Designing a minibinder for the copper chaperone PCu(A)C

The target is the copper chaperone PCu(A)C from Magnetovibrio sp.: MSKPERKNQIKKILFFVSLIFFVQNAAYAADIIRVGDLVLSNAWGRTSTSIKRPSAVYLQIRNTSSISDRLIMVHTPIAKRGELHSHLIENGVIKMRHLKHINIPATKVTSLKPGGLHVMLFGLNSLLKKGDKFPISLTFENAGQATVLVHIEDVGSMKLNKNKTRHAH

The starting binder is a 70-residue helical protein: DDEELEKLVREFFKKNKGLKGPNEFNASFIKDRLKHLDLSEEEVLKEMKQFVKEQMDEFEAIYYELAEEQ

This is the structural model for those sequences.
Amino acid sequence: MSKPERKNQIKKILFFVSLIFFVQNAAYAADIIRVGDLVLSNAWGRTSTSIKRPSAVYLQIRNTSSISDRLIMVHTPIAKRGELHSHLIENGVIKMRHLKHINIPATKVTSLKPGGLHVMLFGLNSLLKKGDKFPISLTFENAGQATVLVHIEDVGSMKLNKNKTRHAH
Amino acid sequence: DDEELEKLVREFFKKNKGLKGPNEFNASFIKDRLKHLDLSEEEVLKEMKQFVKEQMDEFEAIYYELAEEQ
Repeated sequence: MSKPERKNQIKKILFFVSLIFFVQNAAYAADIIRVGDLVLSNAWGRTSTSIKRPSAVYLQIRNTSSISDRLIMVHTPIAKRGELHSHLIENGVIKMRHLKHINIPATKVTSLKPGGLHVMLFGLNSLLKKGDKFPISLTFENAGQATVLVHIEDVGSMKLNKNKTRHAH
Repeated sequence: DDEELEKLVREFFKKNKGLKGPNEFNASFIKDRLKHLDLSEEEVLKEMKQFVKEQMDEFEAIYYELAEEQ
């Protein structure tokens, strides 16, 4: 068996295991999820017009603890990989950054939002249409792993009316 | 519009294939988009902050699609 075929079999096995684990955690994929002292809410993502184009996911993370945490990894069965990204203006240049983690300061809300911190999903399995929902698993250094349900929203709604920036929760 | 942004980014990418990496591409695109060399530093920063707020995530997504096709 050639190297590419062996890697494809390994990816299929890993995908199947992730799907089983993900289905098991789907009972916890609600709009508001608690993990340790963190509260995850308002998870949403952009529609996509091409599976070759990464898609962005946003959410709010409230830390009710006196101890800071870090978001270190994201995963979802609907994409090959998830990355943590931000934008920074430095020395008159906009920098697109791939982050190893997102700090979750104690007693504060950390917002992943358009133009700021966000999750990027690369290698989508299918197009993302308004109204689609899928789970995403977030791994925190201290709080552990949680799964939230992401709602796909129309980006045009965000541009036309700021008061409609999120789903009706 | 998002369709206009995609058109502009795709056209700029085709004409500027020698640029290395996302940050050089972004810097060059923004410079080209801002046609007024007489903007103050404060005015340029304001335009960049607005671009980051409104369009940067889609710009980033389009860039990575194009870069990975190469």

The site lies mostly on the target's strands and neighboring loops. At one end, target I89, I94 and M96 offer a hydrophobic surface. The middle holds target H85, H87, H118 and Y58, which can form hydrogen bonds, and the other end carries the positive charges of R46, K52 and R53. The binder lays its third helix along this surface.

All structures and outcomes here are computed, so every statement about binding is a prediction, never a measurement. Each step mutates the binder and compares it with the parent, the best design so far.

Step 1. With M48Q and M56A in helix 3, the design outperforms the starting binder in silico. M48 lay against target I89, G92, V93 and I94; Q48 keeps the I94 contact and adds a hydrogen bond to the G92 backbone. A56 still touches target H87 but gives up methionine's reach to I94 and M96. Meanwhile, binder F51 and N26 pick up those two residues, respectively. The smaller side chain may let the binder settle differently, though neither mutation can be credited alone. Both carry forward.

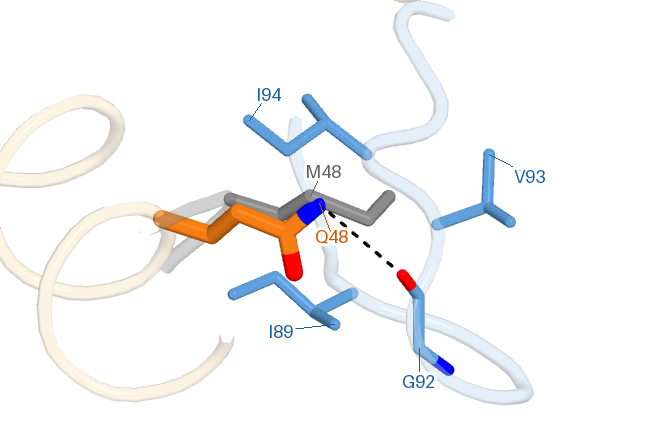
M48Q beside target I89, G92, V93 and I94, with the old side chain gray, the new one orange and target residues blue. Throughout, dashed lines are the polar contacts of just the one model drawn; a bond that most other predictions lack is treated as absent in the text.

Step 2. N26L and V52K together underperform badly in silico, and the complex cannot be modelled with confidence. In the parent, N26 in helix 2 rests on target M96, while V52 in helix 3 fits against I89, I94 and G115. Placing a charged lysine among those isoleucines is a plausible cause, but N26L may contribute. The parent stands.

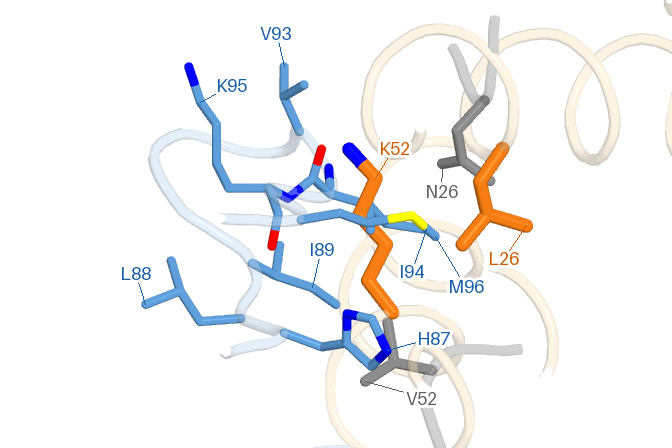
V52K and N26L, overlaid on the parent's pose, near target I89, I94 and M96.

Step 3. The helix 3 pair E43H and K53R underperforms the parent in silico. Position 43 has no lasting contact with either side chain. Binder K53 only grazes target G115, and the arginine extends that light touch to P114 and M158. These marginal contacts do not explain the loss, and the pair is dropped.

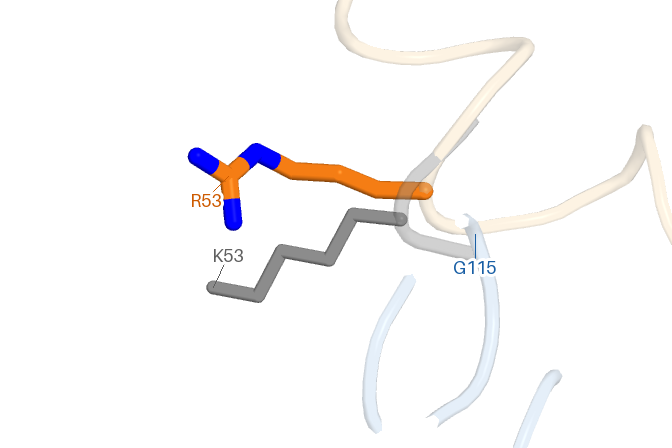
K53R beside target G115.

Step 4. Combining E4K, R10Y, E65D and E68N gives a variant that underperforms by a wide margin in silico, with no reliable placement on the target. Binder E4 and E68 had little or no contact, and replacing R10 removes a positive charge close to target R53. E65, however, formed a salt bridge with R53 and a hydrogen bond to target S50. Aspartate is one carbon shorter and may not reach them. The parent stays.

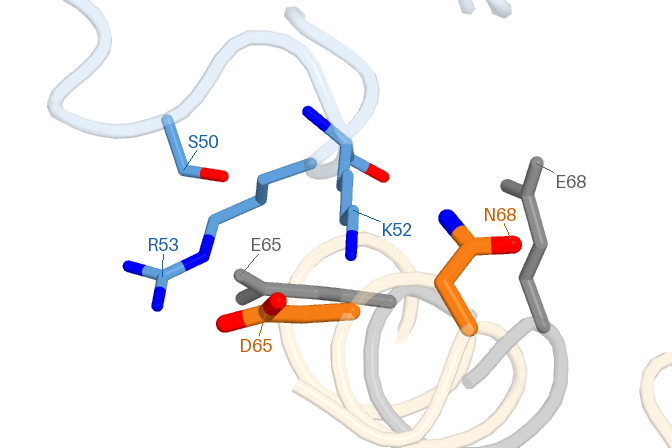
E65D and E68N, overlaid on the parent's pose, with target S50, K52 and R53.

Step 5. The mutations are E6N and E60Q, and the result underperforms severely in silico. No trustworthy pose emerges. E6 in helix 1 was salt-bridged to target R53, while E60 in helix 3 hydrogen-bonded to target H85, H87 and H118. Glutamine has nearly the shape of glutamate, but loses the charge and swaps an acceptor for a donor, which may suit the histidines poorly. Either lost acid could matter, and both are retained in the parent.

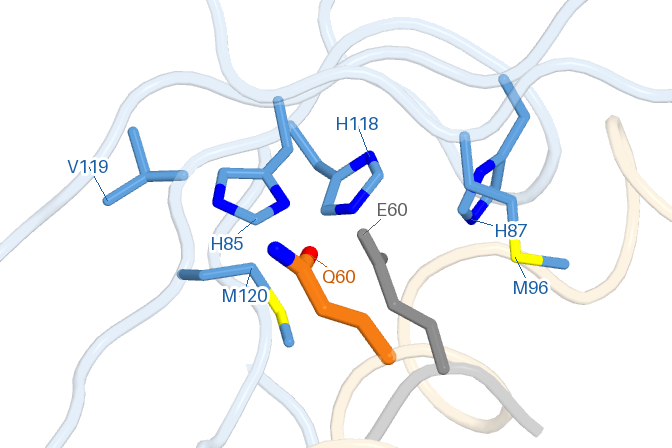
E60Q, overlaid on the parent's pose, among target H85, H87, M96, H118 and M120.

Step 6. D32Q with Q48N roughly matches the parent in silico. Position 32 in helix 2 makes no stable contact before or after. N48 preserves the hydrogen bond to the target G92 backbone and the packing on I94, which suggests that either amide can do this job. With no gain, the parent is kept.

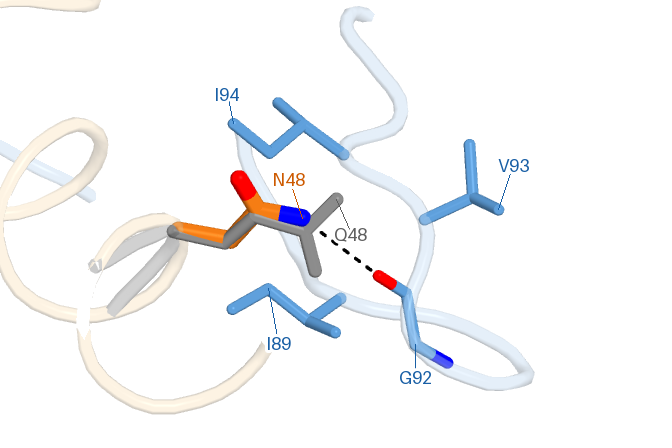
Q48N beside target I89, G92, V93 and I94.

Step 7. A variant carrying E4L, L37M, L39M and A61L greatly underperforms in silico. Only position 61, in helix 3, touches the target. Alanine met target R53 and P54, and leucine also reaches S55 and M120. Yet the binder shifts, and at the other end L45 loses target I89 while Q48 and F51 lose I94. Leucine may pry the helix out of place, or the other mutations may disturb the binder's own fold. None is adopted.

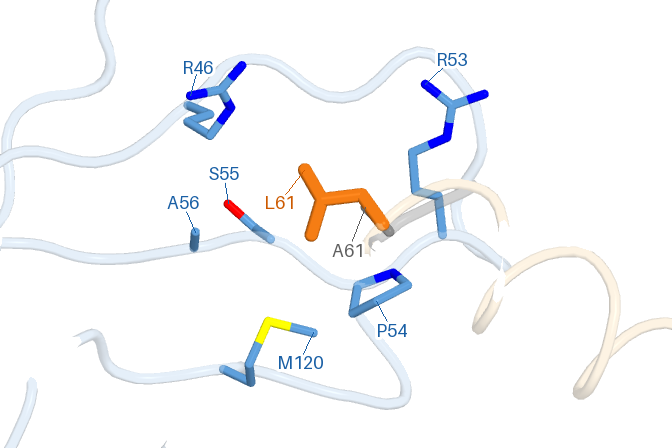
A61L with target R53, P54, S55 and M120.

Step 8. R33Q plus F51Y underperforms sharply in silico. Position 33 in helix 2 goes from no regular contact to brushing target L160. Y51 keeps phenylalanine's packing on target I94 and adds L160, but binder L45 comes away from I89. The added hydroxyl may be awkward in these nonpolar surroundings, although the contact changes seem small for so large a loss. The parent is unchanged.

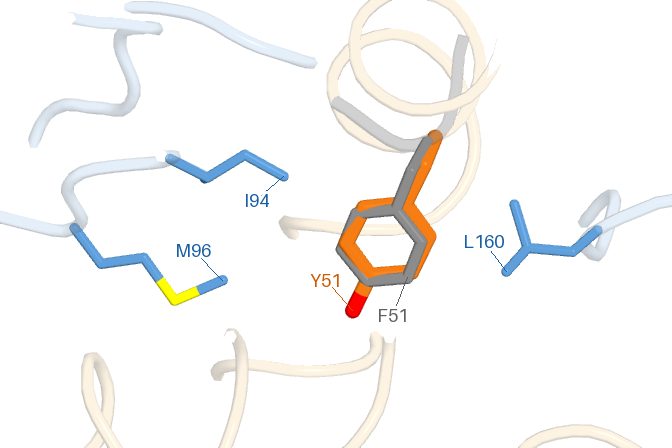
F51Y with target I94, M96 and L160.

Step 9. Next come A27Q, E58D, A61I and E68A, and this design outperforms the parent in silico. Q27 gives helix 2 a new contact with target V93. In helix 3, the acid at 58 switches its salt bridge from target R53 to R46, and I61 adds R46 and M120 to alanine's contacts with R53 and P54. A68 gives up only a faint touch on target K52. There are costs: binder E60 and E65 lose their hydrogen bonds to target H87 and S50, respectively, and I62 leaves R53.

Compared with step 7, position 61 grows without stripping contacts from the isoleucine patch. Isoleucine branches nearer the backbone than leucine and may fit better, but the accompanying mutations differ too. All four enter the new parent.

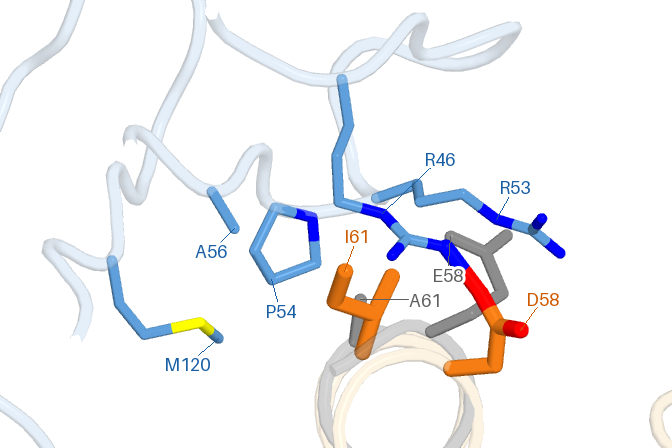
A61I and E58D with target R46, R53, P54 and M120.

Step 10. When R10M, L45W, D57V and E65D are combined, the design underperforms heavily in silico and has no dependable pose. D57 hydrogen-bonded to target Y58, H87 and the G115 backbone, which valine's side chain cannot do. Tryptophan may crowd target I89, where L45 packed, and both R10M and E65D alter residues near target R53. With several suspects, the cause stays open and the parent holds.

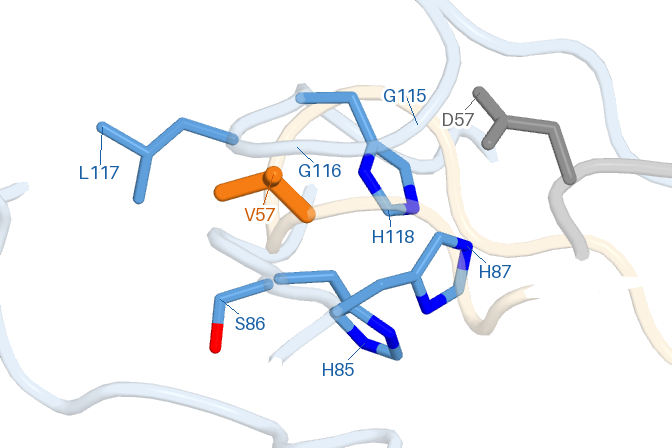
D57V, overlaid on the parent's pose, near target H85, H87, G115 and H118.

Step 11. The set N23A, N26M, V52L and I61E falls far short of the parent in silico, despite many new contacts. E61 forms a salt bridge with target R46 and a hydrogen bond to the target A56 backbone. M26 adds target I94, and L52 adds H87 and L88 while leaving G115. However, A23 loses asparagine's hydrogen bond to the target M96 backbone, and binder Q48 and F51 lose I94. The larger side chains may displace useful packing, and E61 puts a charge beside nonpolar P54 and M120. The set is discarded.

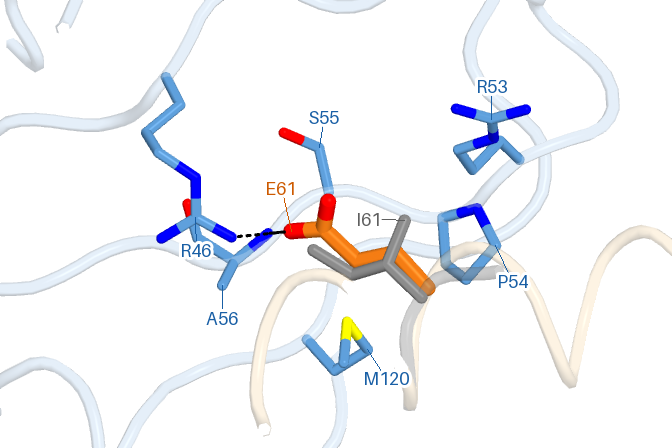
I61E with target R46, R53, P54, A56 and M120.

Step 12. P22L and K53N lead to a design that underperforms strongly in silico. Both positions were peripheral: P22 skimmed target M96, and K53 skimmed P114 and G115. Now L22 has no steady partner and N53 lightly meets I89 and G115. The pose moves, with binder N23 and N26 leaving M96 and L19 taking it up. Proline's rigid ring may have helped to position the start of helix 2. The parent remains.

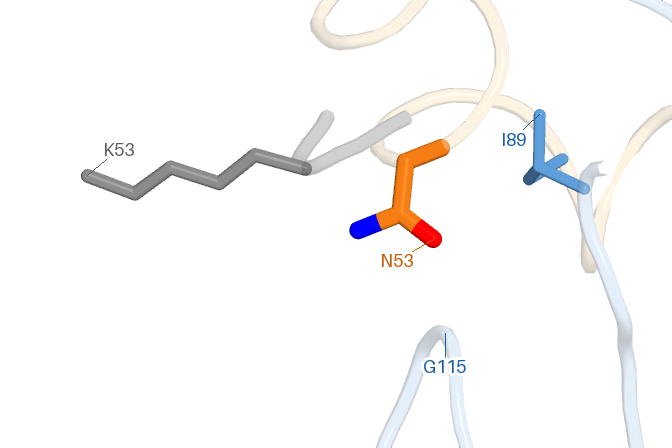
K53N near target I89 and G115, with the parent overlaid on the new pose.

Step 13. With E54Y, A56S, E65D and E69Y, all in helix 3, the binder again underperforms drastically in silico, and its placement is uncertain. E54 and E69 had only glancing contacts with target K159 and K52. Serine adds a hydroxyl where A56 met target H87, and D65 shortens the acid paired with R53. E65D has now accompanied this kind of outcome three times, which is suggestive, although it never appears alone. Nothing carries forward.

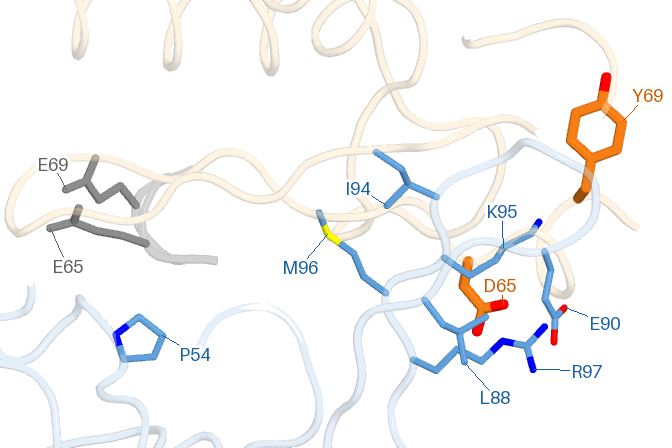
E65D and E69Y, overlaid on the parent's pose, with target P54, L88, E90, I94, K95, M96 and R97.

Step 14. Q48R, V52A, A56Q and D58N jointly underperform by a large margin in silico. R48 loses the hydrogen bond to target G92, A52 keeps only I94, and N58 trades the R46 salt bridge for a neutral hydrogen bond. Q56 reaches I94 as well as H87, but the binder shifts, and its L45, F51 and I61 lose target I89, I94 and R46, respectively. Both ends of the interface appear to loosen, and the parent is retained.

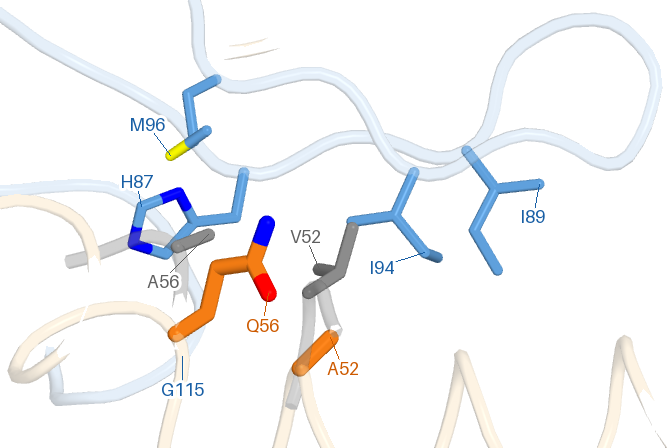
V52A and A56Q with target H87, I89, I94, M96 and G115.

Step 15. D58S paired with E69H underperforms steeply in silico, yielding no convincing complex. E69 was only just in reach of target K52, whereas D58 held the salt bridge to R46. Short, neutral serine cannot replace that pairing, so it is the likelier cause, consistent with the loss of charge in step 14. The parent keeps its place.

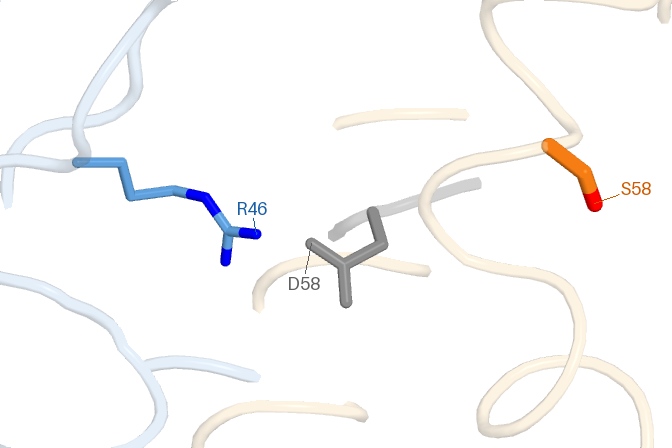
D58S, overlaid on the parent's pose, beside target R46.

Step 16. P22L and N26L, both in helix 2, leave the design far behind the parent in silico. Neither leucine keeps its predecessor's contact with target M96, and L26 merely grazes I94. As in step 12, the pose shifts, binder N23 loses its hydrogen bond to M96, and L19 moves in. The repeated pattern points toward P22L without excluding N26L. Neither is kept.

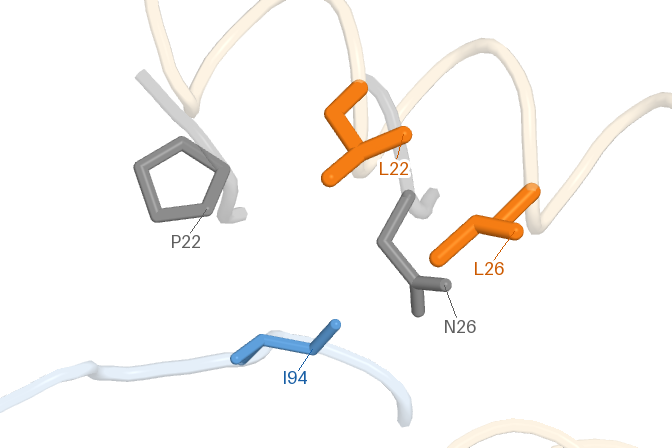
N26L and P22L near target I94, with the parent overlaid on the new pose.

The best design is the one from step 9, carrying A27Q, M48Q, M56A, E58D, A61I and E68A. It far outperforms the starting binder in silico, and its interface is predicted with confidence: DDEELEKLVREFFKKNKGLKGPNEFNQSFIKDRLKHLDLSEEEVLKEQKQFVKEQADDFEIIYYELAAEQ

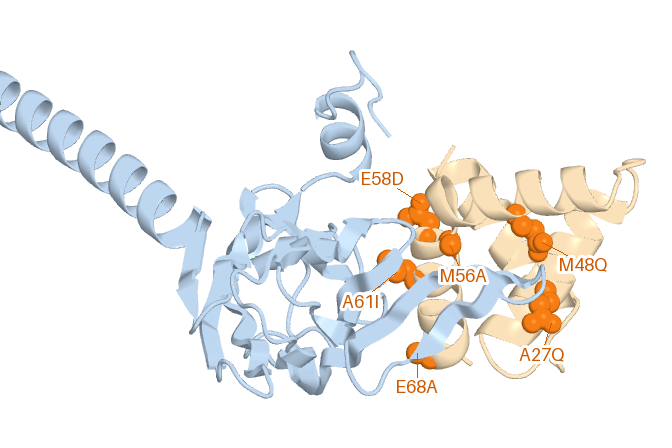
The final complex, with the target pale blue, the binder pale orange and side chains that differ from the start as orange spheres.

What does this target want? Because the mutations come in groups, preferences at single positions remain inferences. Against target I89 and I94, the predictions favor nonpolar binder residues L45, F51 and V52, with an amide at 48, glutamine or asparagine, to hydrogen-bond to the G92 backbone. In the middle, they favor a small alanine at 56 and the carboxylates of D57 and E60 facing the target's histidines and Y58. At the basic end, they favor D58 for target R46, E6 and E65 for R53, and nonpolar I61 against P54 and M120. In helix 2, they favor keeping P22, N23 and N26 by target M96, with Q27 on V93.

The predictions weigh against neutralizing the interface acids, shortening E65, resizing or charging V52, and replacing P22. They also warn against adding contacts at the expense of existing ones, since several poor variants touch more of the target in one place while losing their packing on I89 or I94.